Mutations in a helical minibinder against a 4-fold beta flower protein

The site posed a mixed chemical problem: acidic and basic side chains lay beside a loop carrying valine, phenylalanine and tryptophan, so one binder face had to accommodate both kinds of charge and a nonpolar patch. The target was a 4-fold beta flower domain-containing protein from Nitrobacteraceae, and the binder was an 82-residue miniprotein. All structures and changes in binding described here were predicted by computation, and none was measured.

Target sequence, possibly a single domain of the protein: MEIVRTWGGKYFGWIEEGGLFSRDGRHVGEFRKENVFSENGHYLGELREGRLITNEIKRETHSSVGFWPNHQEGAGPTPIPGDEAARDLPEGYIDFAV

Starting binder: SDEETREELERLARRNRAFLRELARARREKGFNPAQEAQFQKFQEVLDFVKKNVGDPEEFSFIRRLLRQRGRAMKRLARAIQ

Here is the predicted structure of the unmutated complex.
């Protein structure tokens, strides 16, 4: 289990065996390389420098085959990890908001 | 090795294809409701994706995960139509 934050520094959840899980244990995405895609194959964002961020162009141009979630309610780190400082957004990117 | 992984993924895909053939028979004999039809179509789409991409090592991790998830989903559908 590897915890992950958004580009803005907010604790999002964790990565486990290529799956992205929200802090409430929902299996929200699957990674293909650095890109994460929703259950229905929609691009959600990507890992960049250890944080989740969304490329605005890829939202329009990238998709995947869907997957079947395996939700893990009650899983996750205890205590809940804290937030960290935001980073300046690179051009063409927005913060991850799934 | 990449060749060993590819062969493992092809074995998993063959097992999943065999289950899909059994589901297709049940679909013809008993029919599916709309939710079951949607799941059946998703199984077919995933298998097509795997067939097209199993030669690409960059996709091995995703394909393995997908075939495991699909296997569980197929078993749930099979039980629901009993």
């Amino acid at each position: 289990m590897e915890i992950v934050r958004t580009w803005g520094g907010k604790y999002f959840g964790w990565i486990e065996e290529g799956g992205l899980f929200s802090r409430d244990g929902r299996h929200v995405g699957e990674f293909r390389k650095e890109n994460v895609f929703s259950e229905n194959g929609h691009y959600l964002g990507e890992l960049r420098e250890g944080r989740l961020i969304t490329n605005e162009i890829k939202r329009e141009t990238h998709s995947s085959v869907g997957f079947w979630p395996n939700h893990q309610e009650g899983a996750g780190p205890t205590p809940i990890p804290g937030d960290e400082a935001a980073r300046d957004l690179p051009e063409g990117y927005i913060d991850f908001a799934v | 090795s990449d060749e060993e992984t590819r062969e493992e993924l092809e074995r998993l895909a063959r097992r999943n294809r065999a289950f899909l053939r059994e589901l297709a028979r049940a679909r013809r004999e008993k029919g599916f409701n709309p939710a079951q039809e949607a799941q059946f179509q998703k199984f077919q789409e995933v298998l097509d994706f795997v067939k097209k991409n199993v030669g690409d090592p960059e996709e091995f991790s995703f394909i393995r995960r997908l075939l495991r998830q699909r296997g569980r989903a197929m078993k749930r559908l099979a039980r629901a139509i009993q």

Helices 2 and 3 formed the starting interface. Binder Q39, K42, F43, V46, L66, Q69, R70 and A73 gathered around the target loop from V65 to W68, while binder F49 and F62 lay against target R32 and V65. Binder E58, E59 and R65 formed salt bridges with target K33, R32 and E30, respectively. Each variant was made from, and compared with, the best design so far, called the baseline. Below, residues belong to the binder unless identified as the target's.

1. With K42→R and E59→D, predicted binding was improved. In helix 2, K42 had lain along target G66, F67 and W68, hydrogen bonding to the target F67 backbone. Arginine kept that bond and added others to target N40 and the target E39 backbone, as its broad guanidinium group allows. In helix 3, the shorter D59 preserved the salt bridge to target R32. Neither mutation was tested alone, and both entered the baseline.

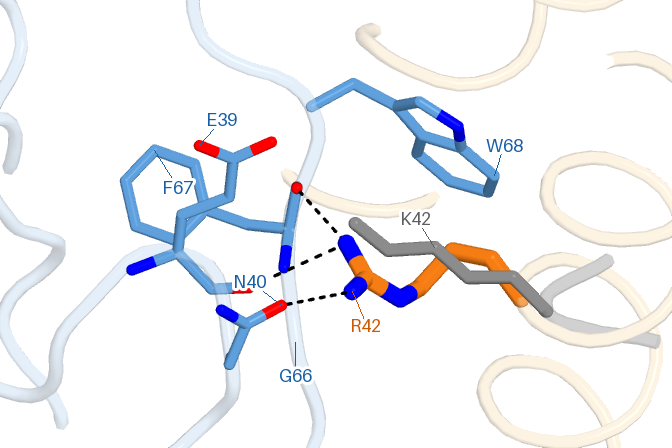
K42→R beside target E39, N40, G66, F67 and W68, with the old side chain gray, the new one orange and target residues blue. Dashes in these pictures mark polar contacts in a single prediction; some don't hold up in repeat predictions, and the text doesn't count them.

2. The combination V46→I, E58→D and L66→K ranked far worse. L66 in helix 3 had rested on target F67, whereas lysine turned to target V65 and hydrogen bonded to the target G66 backbone. D58 still touched target K33 but lost the salt bridge, and I46 added contact with target V65. Placing a charge by the nonpolar loop was a plausible cost, although the shortened acid may have contributed.

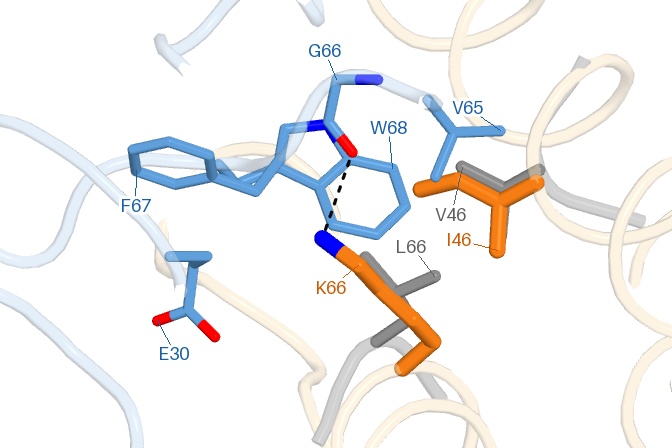
L66→K and V46→I with target E30, V65, G66, F67 and W68.

3. Computed binding went down with V46→M alone. Methionine touched target W68 from helix 2, as valine had, but nearby F43 lost its contact with that ring. The longer, more flexible side chain may have disturbed the packing around the tryptophan.

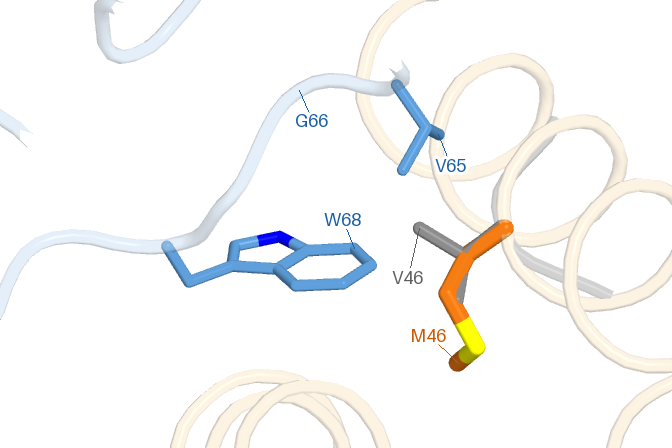
V46→M beside target V65, G66 and W68.

4. The variant carrying E45→K and R65→Q was expected to be a much weaker binder. From helix 3, R65 had paired with target E30, touched target G18 and hydrogen bonded to the backbones of target E17 and F31. Glutamine, shorter and neutral, merely rested against target E17. Position 45 only grazed target V65 in either form, so the lost arginine network was the likelier cause.

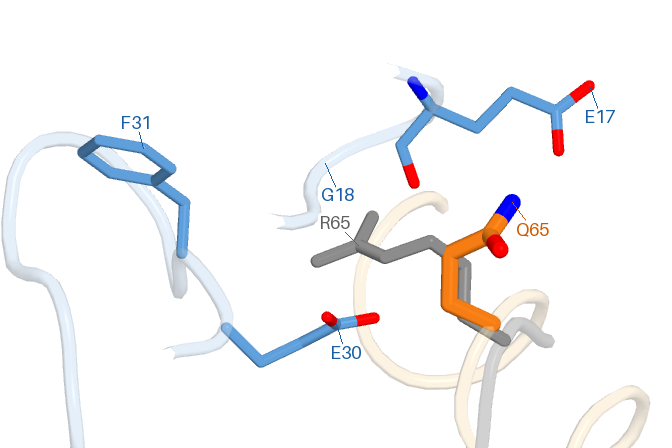
R65→Q among target E17, G18, E30 and F31.

5. Together, D59→W, R65→Y and L66→T made the design far less likely to bind, by the model. No reliable placement emerged, leaving the new contacts unknown. The mutations removed the charged partners of target R32 and E30, along with the leucine that covered target F67, and any of these losses could have mattered.

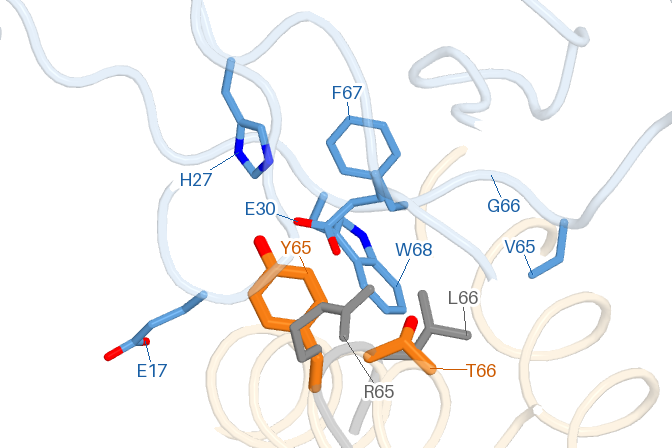
R65→Y and L66→T, overlaid on the baseline pose, near target E17, E30, V65, F67 and W68.

6. Predicted binding was essentially unchanged by R42→K, F43→M and G71→R, so the baseline stood. Lysine gave up the hydrogen bonds to target N40 and the target E39 backbone but formed a salt bridge with that glutamate. Methionine took over from phenylalanine against target W68, and position 71 made no lasting contact. Either basic residue therefore seemed workable at 42, a reason not to credit arginine alone for variant 1.

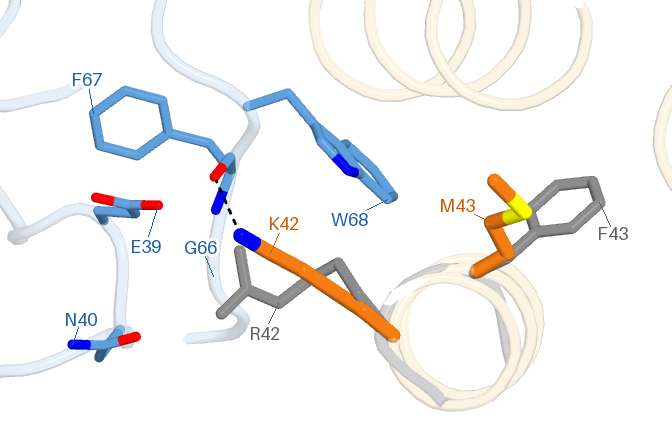
R42→K and F43→M with target E39, N40, G66, F67 and W68.

7. The charge reversal E58→R ranked about the same and was not kept. Arginine still lay against target K33, but the salt bridge gave way to two neighboring positive charges. That ion pair apparently contributed little, perhaps because water screened it.

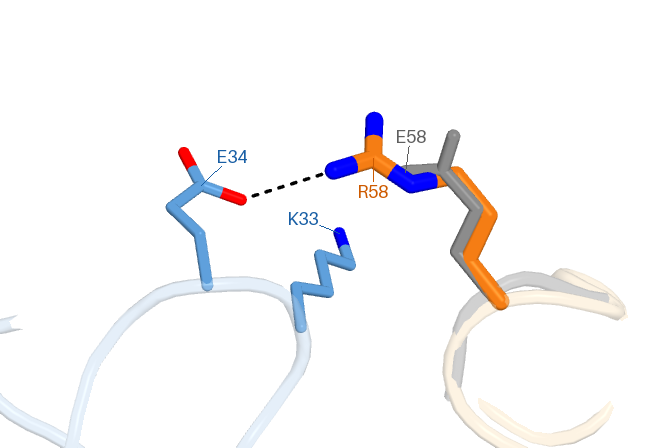
E58→R beside target K33 and E34.

8. Computed binding fell sharply with F49→Y, R65→Y and R72→Q. Y65 found contacts with target H27, E30, F67, W68 and N70, but lacked arginine's salt bridge and its bonds to target E17 and F31. Nearby Q69 also lost its hydrogen bonds. Y49 added a hydrogen bond to target R32, while Q72 gave up only a marginal contact. The new interactions probably could not replace the polar network around position 65.

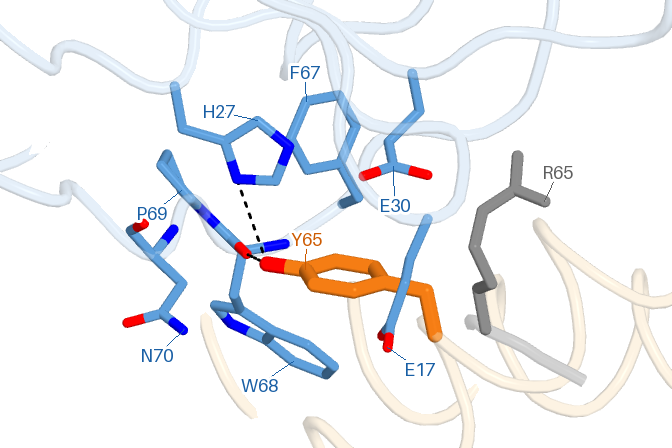
R65→Y among target E17, H27, E30, F67, W68 and N70.

9. M74→W left computed binding about level and was not adopted. Methionine in helix 3 had only brushed target W68, and tryptophan made no persistent contact, suggesting that this position lay outside the useful interface.

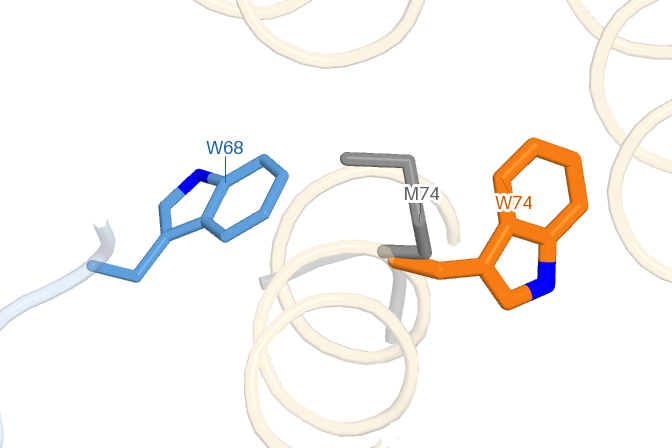
M74→W with target W68.

10. With R70→Y and A73→W, the design was about as likely to bind as the baseline, by the model, and neither mutation was retained. Both helix 3 positions touched target W68 before and after, while Q69 lost its hydrogen bond to target E30. Adding two aromatic rings there brought no evident net benefit.

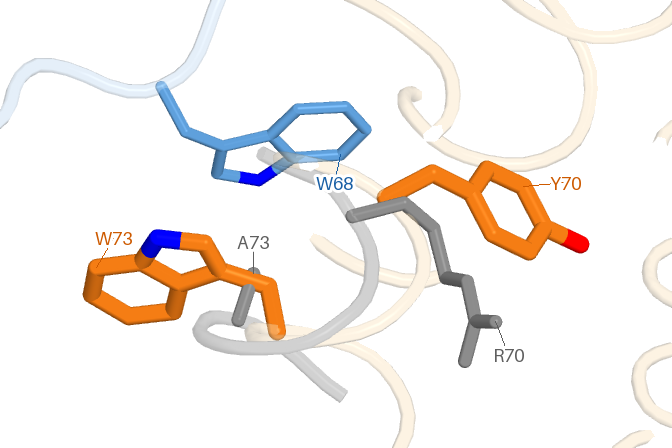
A73→W and R70→Y beside target W68.

11. On its own, R65→F reduced predicted binding. The ring settled against target H27, E30 and F67, but could supply neither the salt bridge nor the hydrogen bonds to the target backbone. Q69 also lost contact with target E30 and F67. This single mutation gave the most direct evidence that nonpolar bulk was no substitute for arginine's charge and donors.

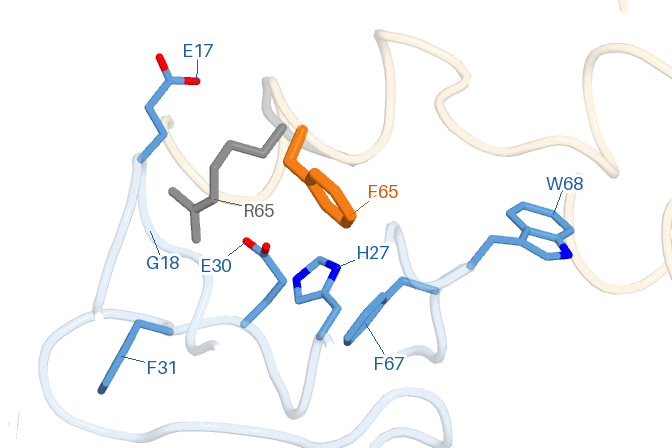
R65→F among target E17, H27, E30, F31 and F67.

12. The set D59→F, F62→V and R72→D ranked far below the baseline, and its binding geometry was uncertain. D59 had paired with target R32, and F62 had covered that arginine and target V65, whereas R72 was peripheral. Removing both an acid and a ring from around one target arginine was a likely explanation.

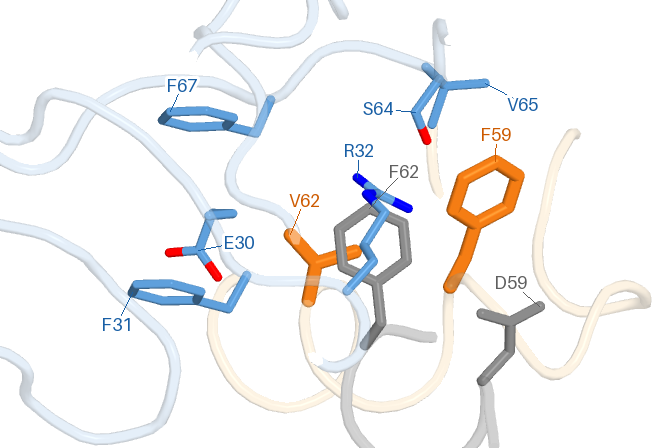
F62→V and D59→F with target E30, F31, R32, S64 and V65.

13. A much weaker binder was expected from R42→F, V46→I and R72→K. Phenylalanine lay along target G66, F67 and W68 but could form none of arginine's side-chain hydrogen bonds, and Q69 lost its hold on the same loop. I46 still touched target W68, and K72 remained marginal. The contacts pointed toward position 42, though isoleucine at 46, also present in variant 2, could not be cleared.

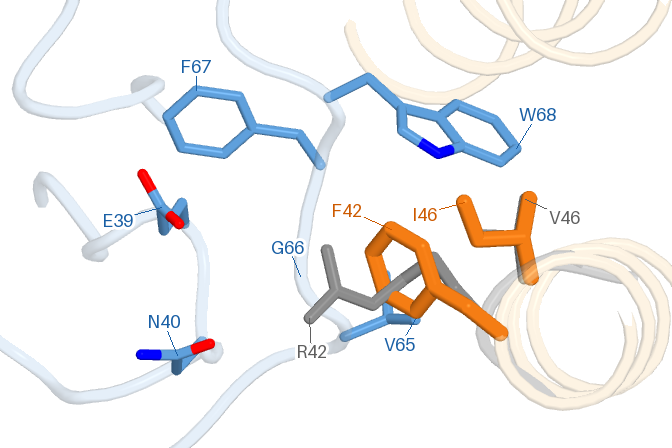
R42→F and V46→I near target E39, N40, V65, F67 and W68.

14. Predicted binding was reduced by Q69→V, R72→N and A73→M. Q69 had linked the two parts of the site, hydrogen bonding to target E30 and the target W68 backbone while lying against the loop's aromatic residues. None of the new side chains held a stable contact, and L66 shifted from target F67 to target V65. Valine's short reach and lack of an amide plausibly explained part of the decline.

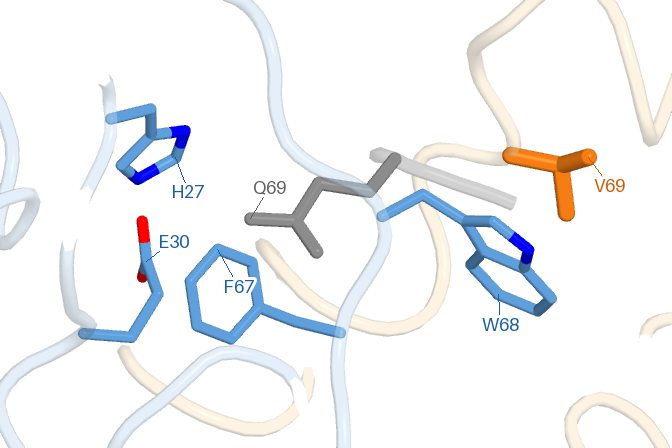
Q69→V beside target H27, E30, F67 and W68.

15. D59→L with L66→A sent computed binding steeply down, and the model could not place the binder with confidence. Leucine could not offset the charge of target R32, and alanine was presumably too small to cover target F67. The two effects could not be separated.

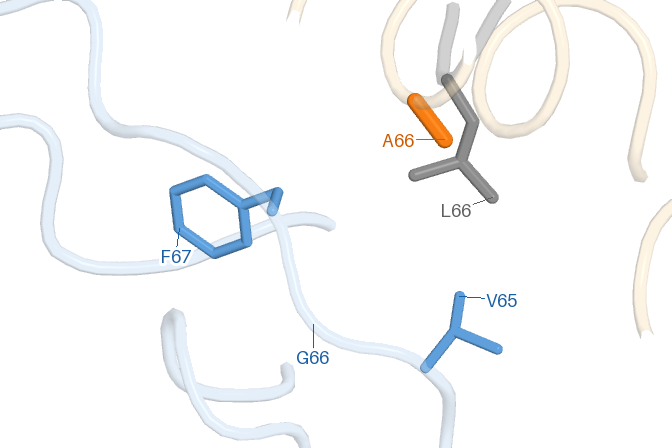
L66→A with target V65, G66 and F67.

16. The variant with Q44→E, F62→Y and G71→D ranked better and became the baseline. F62 in helix 3 had touched target R32 and V65. Tyrosine stayed against the arginine, reached target F31 and hydrogen bonded to target S64, while V46 and L66 picked up contact with target V65. A ring with a polar tip appeared to suit this mixed surface. Positions 44 and 71 had no consistent target contact, but their added negative charge could also have helped.

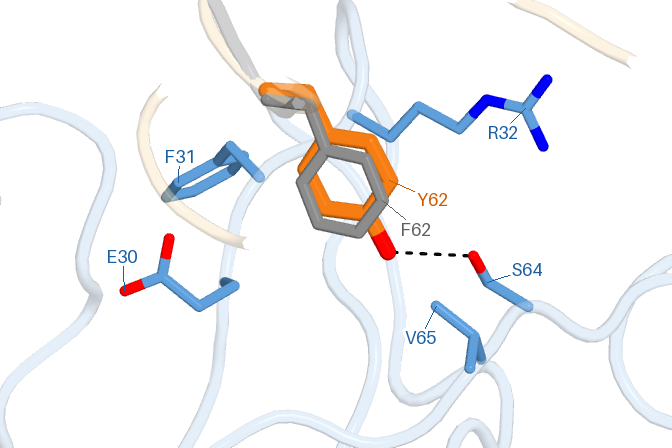
F62→Y among target E30, F31, R32, S64 and V65.

17. By the model, F43→K, Y62→R and Q69→N made binding far less likely. No dependable complex was obtained, so only the former contacts offered clues. Positive charges replaced the rings that had met target W68 and R32, possibly repelling the latter, and the shorter amide at 69 may have fallen short of the target backbone.

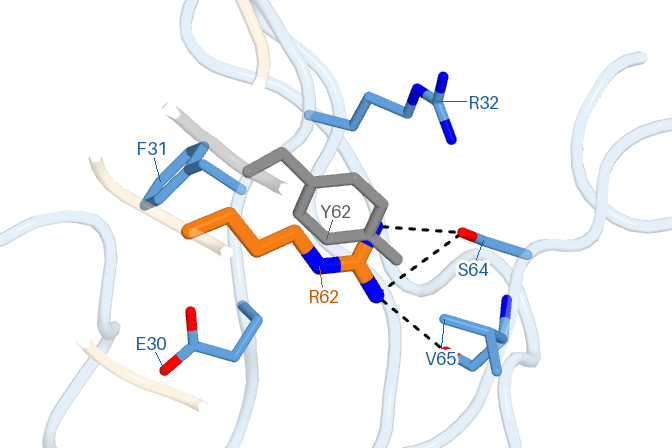
Y62→R with target E30, F31, R32, S64 and V65.

18. Predicted binding was greatly reduced by F49→V and D59→S, and the new contacts could not be assigned reliably. F49 in helix 2 had lain against target R32 and V65, and D59 had supplied the arginine's countercharge. As in variant 12, the simultaneous loss of a ring and an acid around target R32 was the probable cause.

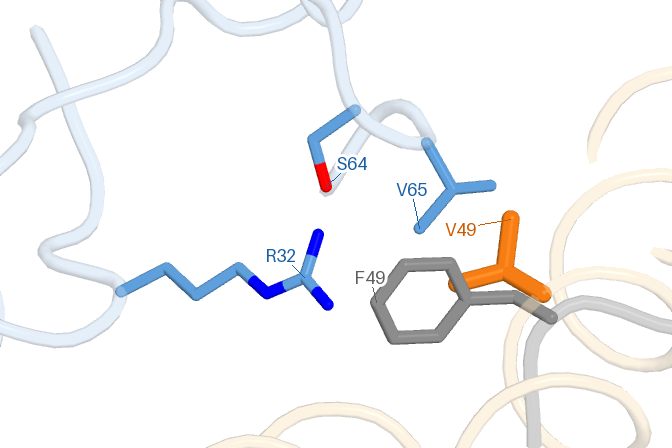
F49→V, overlaid on the baseline pose, near target R32, S64 and V65.

19. R70→M was expected to give a stronger binder and was carried forward. Both side chains rested on target W68 from helix 3, so the contacts alone did not explain the gain. Methionine may have offered the indole a flexible, nonpolar surface without the cost of partly burying a charge.

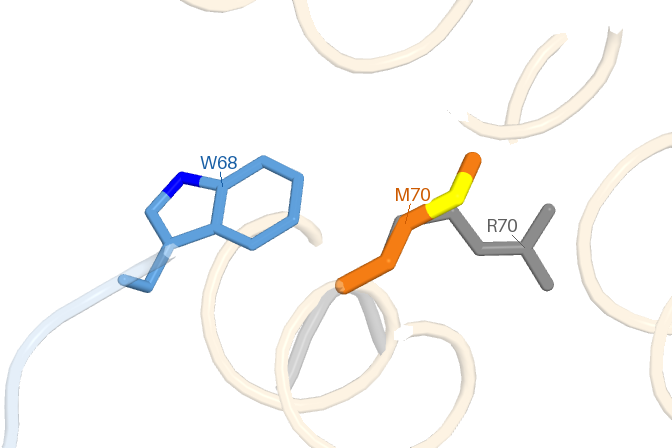
R70→M beside target W68.

Variant 19 was the best design overall and ranked far better than the start. It carried K42→R, Q44→E, E59→D, F62→Y, R70→M and G71→D. Its confidently predicted interface also included a hydrogen bond from N53 to target R32 and a salt bridge from D56 to target K33.

Final binder: SDEETREELERLARRNRAFLRELARARREKGFNPAQEAQFQRFEEVLDFVKKNVGDPEDFSYIRRLLRQMDRAMKRLARAIQ

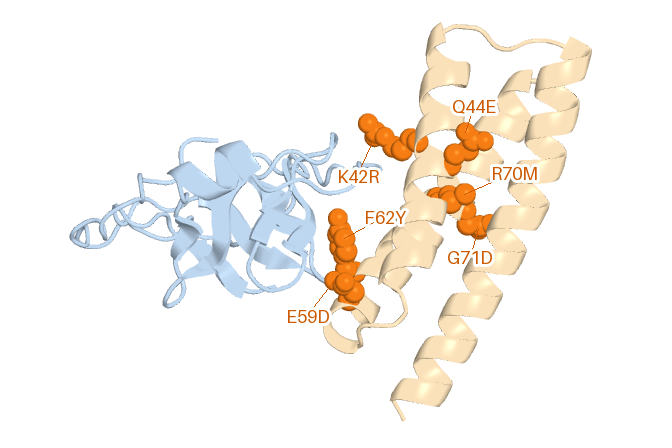
The whole final complex, with the target pale blue, the binder pale orange and side chains that differ from the start as orange spheres.

On the charged side of the site, the predictions favored arginine at 65, pairing with target E30 and donating hydrogen bonds to the nearby backbone. Around target R32, they favored an acid at 59 and aromatic rings at 49 and 62, with tyrosine at 62 in the best designs. Every variant lacking the arginine at 65 or the acid at 59 ranked worse, although the acid was never replaced alone. The salt bridge at 58, by contrast, appeared dispensable.

Along the target loop, the predictions favored a basic hydrogen-bond donor at 42 and glutamine at 69 to engage the backbone. Nonpolar side chains completed the surface: valine at 46, leucine at 66, methionine at 70, and phenylalanine or perhaps methionine at 43. Of these, only positions 46 and 70 were tested singly. The predictions disfavored methionine at 46 and combinations that put a small or charged residue at 62 or 66, and they gave no advantage to large aromatic side chains at 70, 73 or 74.